# Side-chain replacements in an antibody against an archaeal Lrp/AsnC regulator

An arginine stood out on one helix of the target site, its positive charge about a turn from a leucine and a valine. The target was an archaeal Lrp/AsnC family transcriptional regulator, and the binder an antibody Fv.

Target sequence: MKFEYYVFFEIEVAKLDKIISELMNIPQLKELVLITGQYDLIAKFETENPEELRKVLVETISSIPGVKHTVTATVIERYR

Starting design: VH: EVQLVESGGALVQPGRSLRLSCAASGFTSNRLDMHWVRQAPGKGLEWVSGIDGSDGSTGYADSVKGRFTISRDNAKNSLYLQVNSLRAEDTALYYCVKKGFIDDPDTNRLDPVWYWGQGTLVTVSS VL: DIVMTQFPLSLPVTPGEPASISCRSSQSLRSGLSSSDLDWYLQKPGQSPQLLIYLTSERLSGVPDRFSGSGSGTDFTLKISRVEAEDVGVYYCMQDLGTLTFGQGTRLEIK

Every structure and outcome here came from a model's prediction rather than an experiment. H: and L: mark the binder's heavy and light chains, each numbered sequentially, and unprefixed residues belong to the target. Each variant was compared with the parent sequence, the best design up to that point.

## Variant 1: H:S54G/L:L55G

Glycine replaced both H:S54 in CDR-H2, which lay against P65, and L:L55 in CDR-L2, which touched E10 and K68. Predicted affinity was higher, and this became the parent sequence. H:G54 only grazed P65, and L:G55 had no lasting contact, so the contacts did not explain the gain.

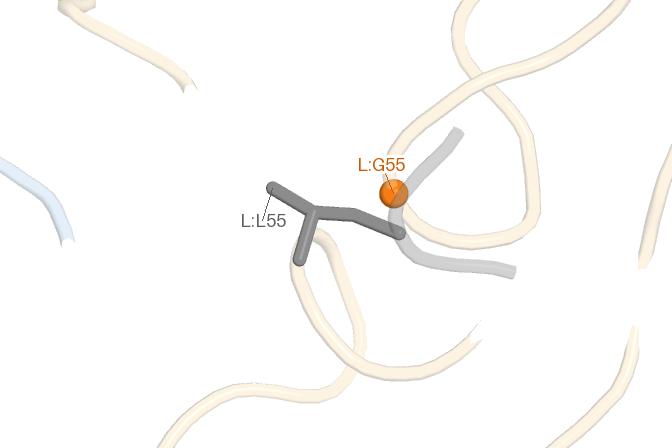
L:L55G, with the old binder overlaid on the new pose, the old side chain gray and the new residue orange; target residues, blue elsewhere, were too distant to draw. The close-ups each come from a single predicted structure, whose polar contacts are dashed; only those that persist from model to model count as bonds in the text.

## Variant 2: H:N108G/H:L110F

In CDR-H3, H:N108 hydrogen-bonded to T72, while H:L110 touched L57 and S62 and paired its backbone with T70. The calculation strongly disfavored the replacements. Both backbone pairings survived, but glycine lost the side-chain bond to T72, and phenylalanine traded S62 for V58. Backbone pairing alone was apparently insufficient.

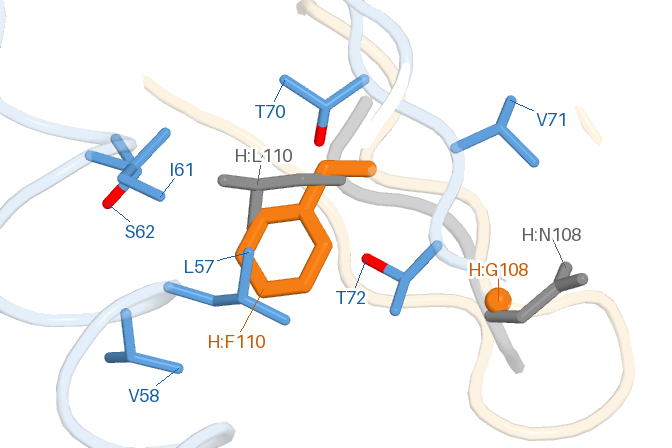
H:N108G/H:L110F with L57, V58, S62, T70 and T72.

## Variant 3: H:S29I/L:S31T

H:S29 in CDR-H1 rested on S63, whereas L:S31 in CDR-L1 had no stable partner. Predicted affinity was essentially unchanged, and the parent sequence stayed. Isoleucine lost S63 and threonine merely brushed E10, suggesting that neither serine contributed much.

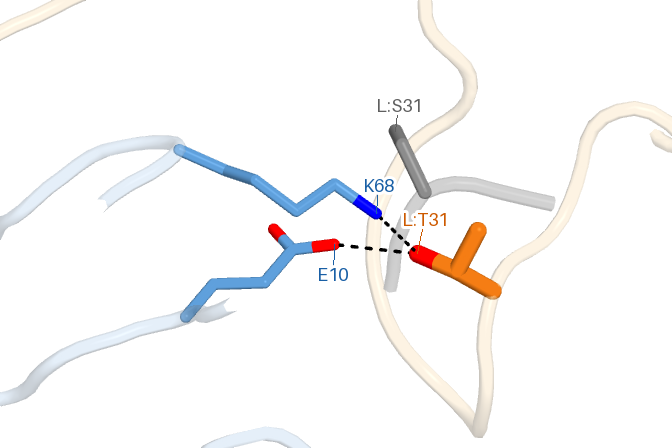
L:S31T near E10 and K68.

## Variant 4: H:D103I/L:L33M

H:D103 in CDR-H3 formed a salt bridge with R54 and touched V58, while L:L33 skimmed E10. The calculation strongly favored this variant, which became the parent sequence. Isoleucine covered L57 and V58, and R54 now hydrogen-bonded to H:N108 and the H:P105 backbone. Methionine found no steady partner. Covering the hydrophobic patch without having to strip water from a carboxylate probably helped, although neither replacement was tested alone.

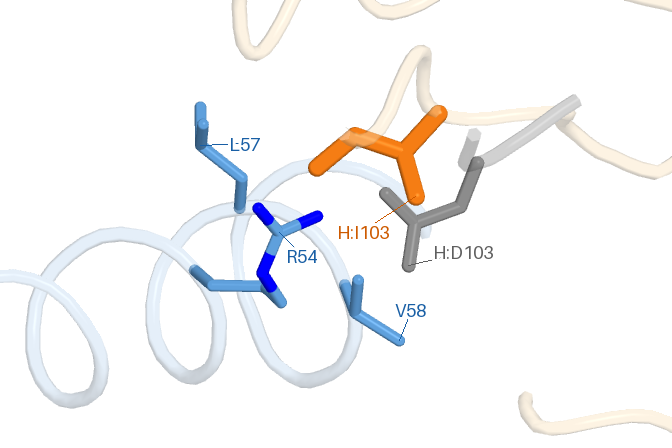
H:D103I beside R54, L57 and V58.

## Variant 5: H:R31K/H:P112F

H:R31 in CDR-H1 made a salt bridge with E22, bonded to the S63 backbone and touched P65. H:P112 in CDR-H3 sat against K68 and H69. Predicted affinity was much lower. Phenylalanine reached S62, V67 and K68, but lysine lost both polar links, suggesting that charge alone could not replace arginine's branched hydrogen-bonding group.

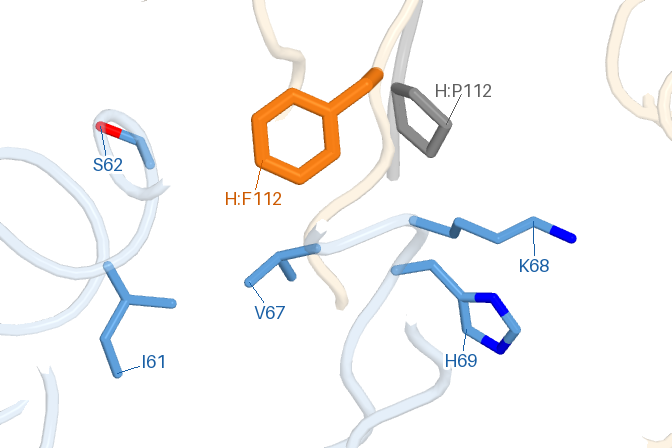
H:P112F with S62, V67, K68 and H69.

## Variant 6: H:N108I/H:R109T

H:N108 hydrogen-bonded to R54 and nestled against L57 and T72, while H:R109 hardly reached T70 and V71. This pair was heavily disfavored. Threonine met V71, and isoleucine kept L57 and the backbone bond to T72. Its nonpolar side chain could not bond to R54, a plausible cost.

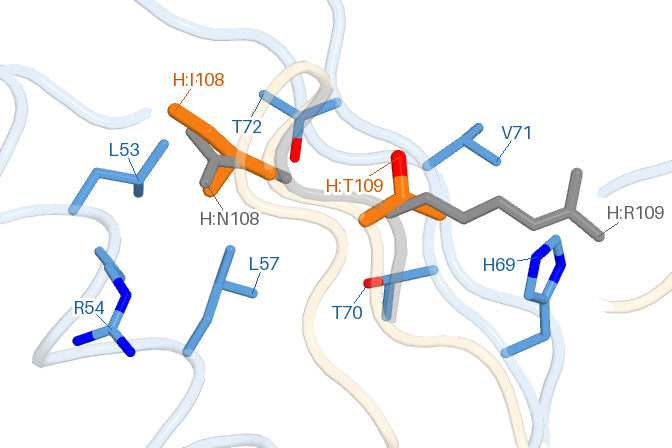
H:N108I/H:R109T with R54, L57, V71 and T72.

## Variant 7: H:S29D/H:P112R

Charged residues replaced H:S29, next to S63, and H:P112, next to K68 and H69. Predicted affinity came out lower. Aspartate retained S63, while arginine gained a backbone bond with K68 but lost H69. Proline's fit or rigidity may have been worth more than that bond.

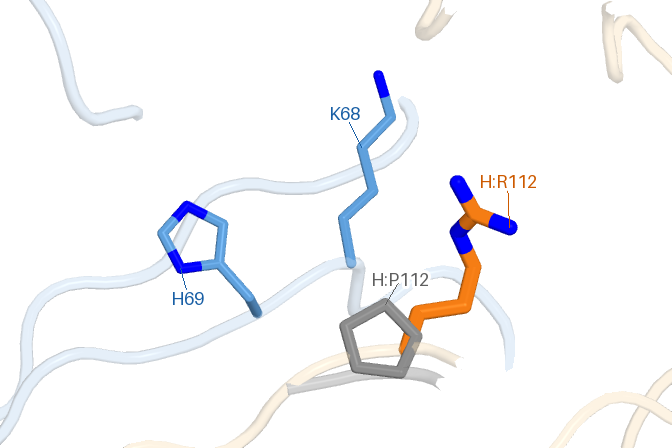
H:P112R beside K68 and H69.

## Variant 8: H:N108G/H:P112G

H:N108 had engaged R54, L57 and T72, and H:P112 had contacted K68 and H69. The double glycine was strongly disfavored. H:G108 made only glancing contacts, and H:G112 just a backbone bond with K68. Lost packing and a floppier loop were likely causes.

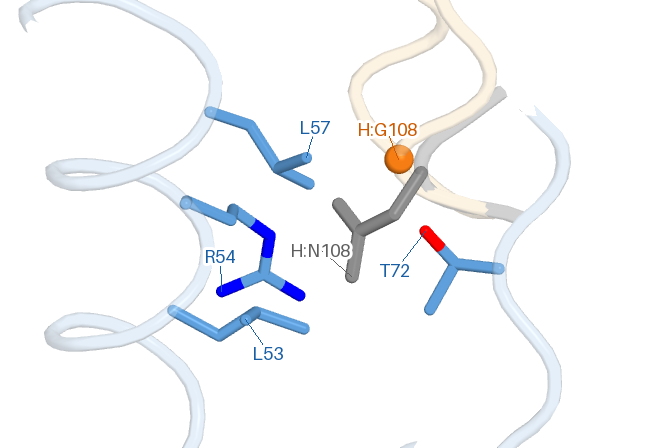
H:N108G with L53, R54, L57 and T72.

## Variant 9: H:N108F/H:L110T

H:N108 spanned R54, L57 and T72, while H:L110 leaned on S62 and paired with the T70 backbone. The result was lower predicted affinity. Phenylalanine spread across Y5, P50, L53, R54, L57 and T72, and threonine added hydrogen bonds to T70. These gains apparently did not repay the loss of leucine's S62 contact and the hydrogen bonds to R54.

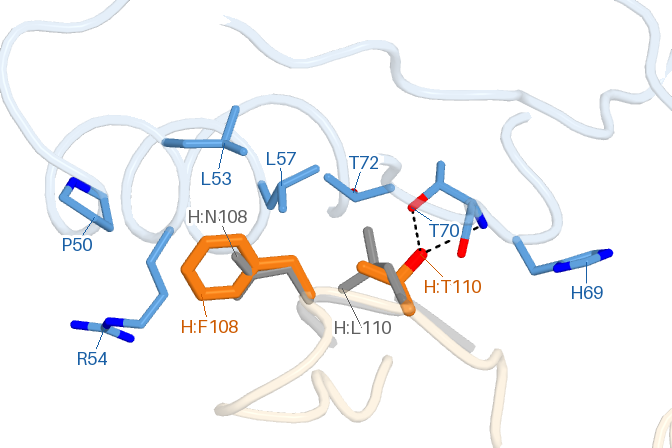
H:N108F/H:L110T among P50, L53, R54, L57, T70 and T72.

## Variant 10: H:K99M/H:T107H

In CDR-H3, H:K99 only grazed V67, as H:T107 did T72. Predicted affinity was far lower. The new side chains were equally peripheral, and although H:N108 lost its packing against T72, the contacts did not account for so large a drop.

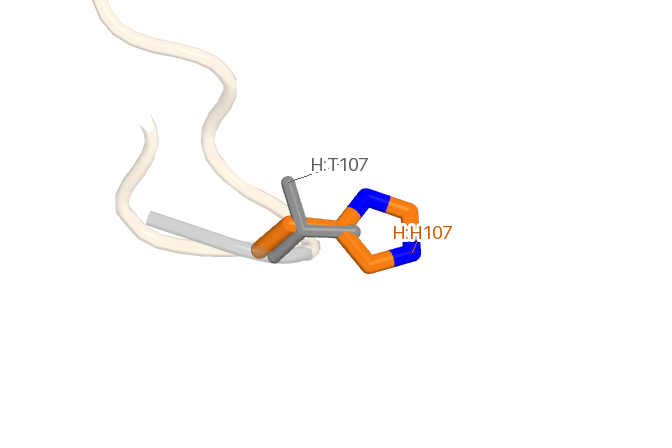
H:T107H, with no target residue near enough to draw.

## Variant 11: H:I103D/H:N108G

H:I103 covered L57 and V58, beside the H:N108 contacts with R54, L57 and T72. The calculation strongly disfavored replacing them. Aspartate recovered its R54 salt bridge but left L57, and glycine held only the T72 backbone. This fitted a hydrophobic preference at H:103, though H:N108G had also appeared in other heavily disfavored variants.

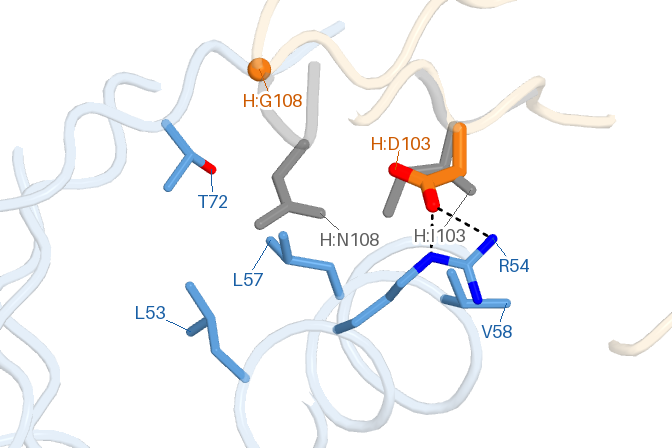
H:I103D/H:N108G with R54, L57, V58 and T72.

## Variant 12: H:S29G/H:L110I

H:S29 touched S63, and H:L110 touched neighboring S62. Much lower predicted affinity followed. Glycine lost contact, and isoleucine settled on L57 and T70 instead of S62. Since H:S29 had been replaced without penalty in variant 3, isoleucine's branching near the backbone was the likelier problem, though glycine's flexibility could have contributed.

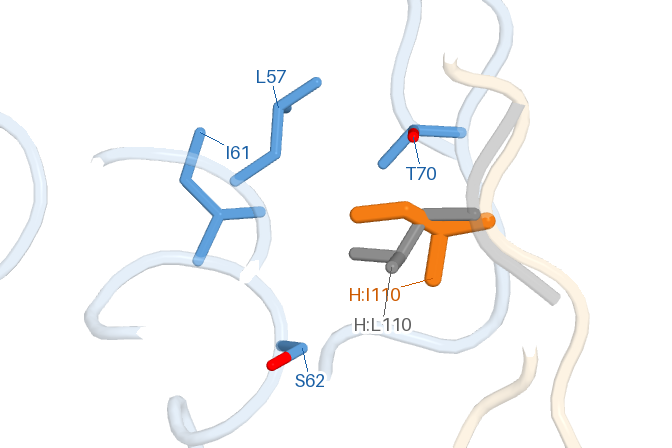
H:L110I with L57, I61, S62 and T70.

## Variant 13: H:L110Y/H:P112L

Larger side chains replaced H:L110, which met S62 and T70, and H:P112, which met K68 and H69. The variant was strongly disfavored. Its modelled placement was too uncertain to interpret, so crowding remained only a guess.

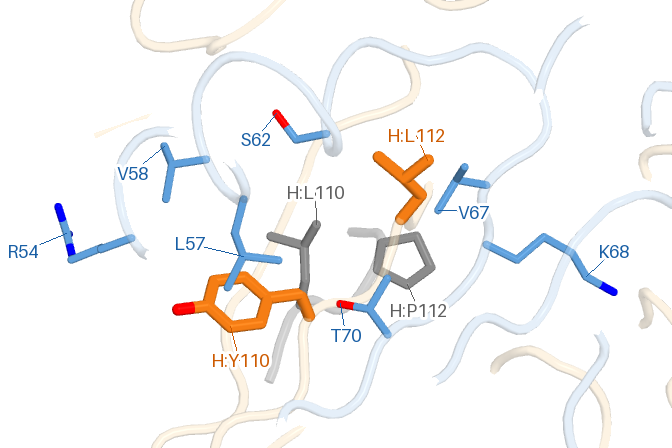
H:L110Y/H:P112L with L57, S62, K68 and T70.

## Variant 14: H:R31K/H:L110A

H:R31 engaged E22, S63 and P65, and the H:L110 side chain rested on S62. Predicted affinity fell sharply. Lysine again lost the polar links, while alanine kept only the backbone pairing with T70. Either loss could have been responsible.

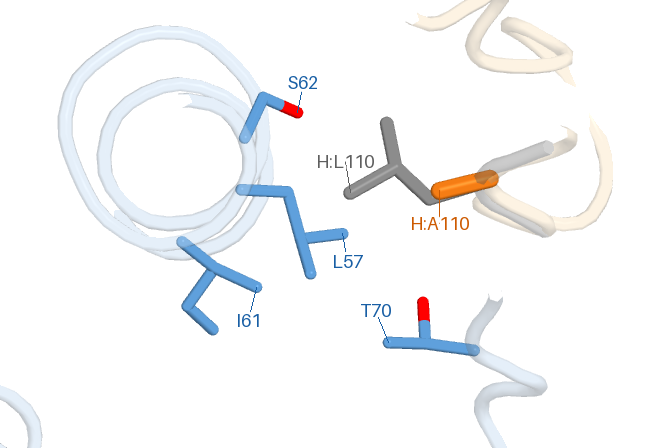
H:L110A near L57, I61, S62 and T70.

## Variant 15: H:G54L/H:D104S

H:G54 brushed P65, and H:D104 in CDR-H3 scarcely reached R54. The calculation disfavored this combination. Leucine contacted K15, K18 and P65, and the serine backbone bonded to R54. These added contacts did not explain the decline, though a greasy side chain may have suited the two lysines poorly.

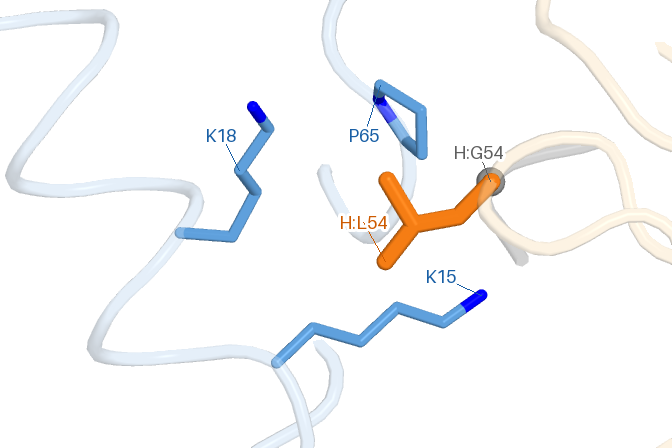
H:G54L beside K15, K18 and P65.

## Variant 16: H:D52F/L:S34T

H:D52 in CDR-H2 formed a salt bridge with K15 while lying near like-charged E12, and L:S34 in CDR-L1 hydrogen-bonded to E10. Predicted affinity was lower. Phenylalanine had no stable partner, and threonine bonded to the G37 backbone instead. Losing the original polar links probably outweighed any relief from repulsion.

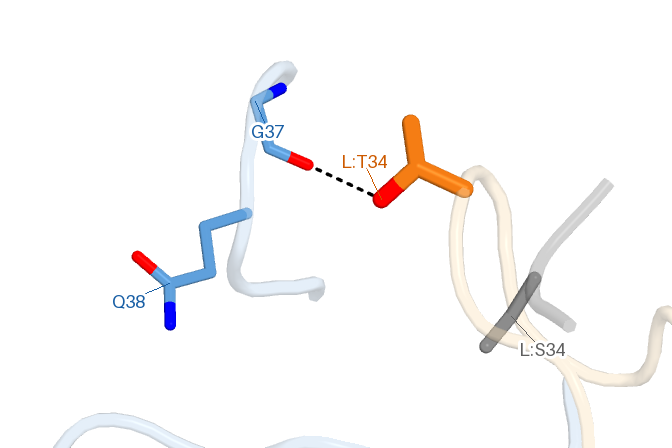
L:S34T near G37 and Q38, with the old binder overlaid on the new pose.

## Variant 17: H:D111Y/L:S34W

Aromatic residues replaced H:D111 in CDR-H3, which skimmed H69, and L:S34, the partner of E10. They were heavily disfavored. Tyrosine made no lasting contact, and tryptophan lay against Y39. The lost E10 bond or an altered loop shape may have mattered.

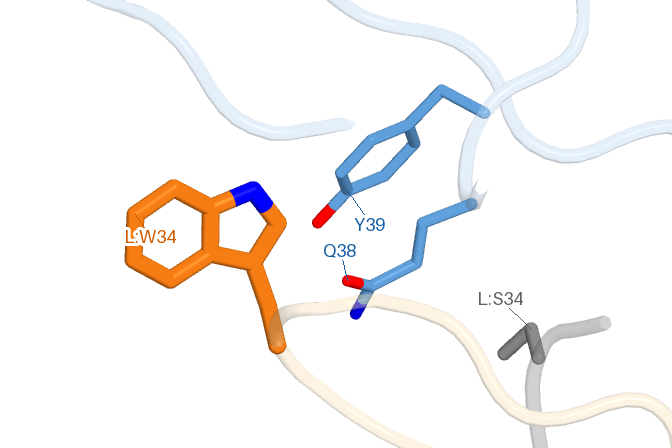
L:S34W near Q38 and Y39, with the old binder overlaid on the new pose.

## Variant 18: H:G54S/H:F101W

H:G54 grazed P65, and H:F101 in CDR-H3 pressed against S62. Predicted affinity ended far lower. Serine regained P65, while tryptophan bonded to the S62 backbone and extended over V67, K68 and H69. H:L110 shifted from S62 to L57, so the larger ring may have displaced it, although undoing H:S54G could also have hurt.

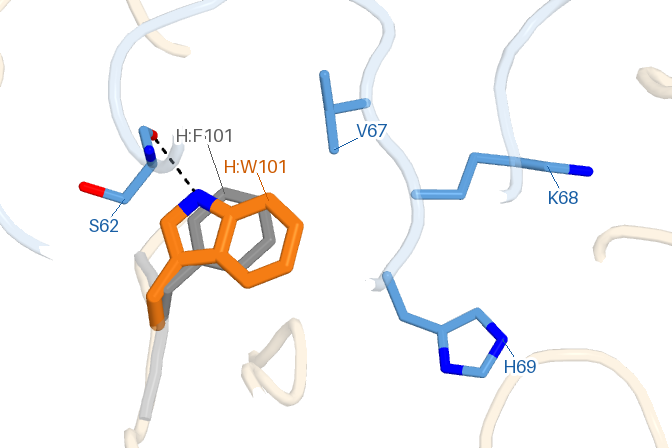
H:F101W with S62, V67, K68 and H69.

## The design carrying H:S54G/H:D103I/L:L33M/L:L55G

Variant 4, which retained the replacements of variant 1, was the best overall. Its predicted affinity was far higher than that of the starting design, and its interface was modelled with confidence.

Final design: VH: EVQLVESGGALVQPGRSLRLSCAASGFTSNRLDMHWVRQAPGKGLEWVSGIDGGDGSTGYADSVKGRFTISRDNAKNSLYLQVNSLRAEDTALYYCVKKGFIIDPDTNRLDPVWYWGQGTLVTVSS VL: DIVMTQFPLSLPVTPGEPASISCRSSQSLRSGMSSSDLDWYLQKPGQSPQLLIYGTSERLSGVPDRFSGSGSGTDFTLKISRVEAEDVGVYYCMQDLGTLTFGQGTRLEIK

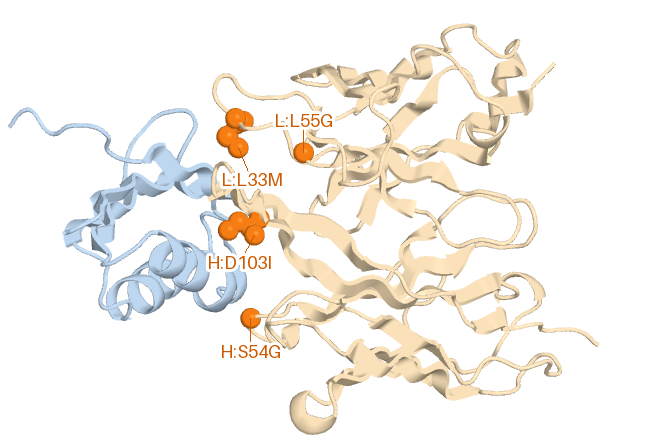
The final complex, with the target pale blue, the binder pale orange and the side chains changed from the start as orange spheres.

## What the predictions favored

The favored interface centered on CDR-H3, spanning the helix around L57 and the strand from K68 to T72. It placed a hydrophobic isoleucine at H:103 over L57 and V58, a hydrogen-bonding asparagine at H:108 beside R54, leucine at H:110 and phenylalanine at H:101 against S62, and a compact proline at H:112 against K68 and H69. Around this core, H:R31 paired with E22, H:D52 with K15 and L:S34 with E10, while glycines occupied H:54 and L:55.

Because replacements came in pairs, these individual preferences remained inferences. The predictions argued against lysine at H:31, glycine at H:108 or H:112, any tested reshaping of H:L110, and trading polar partners for bulky rings. Larger side chains often touched more of the target while predicted affinity fell.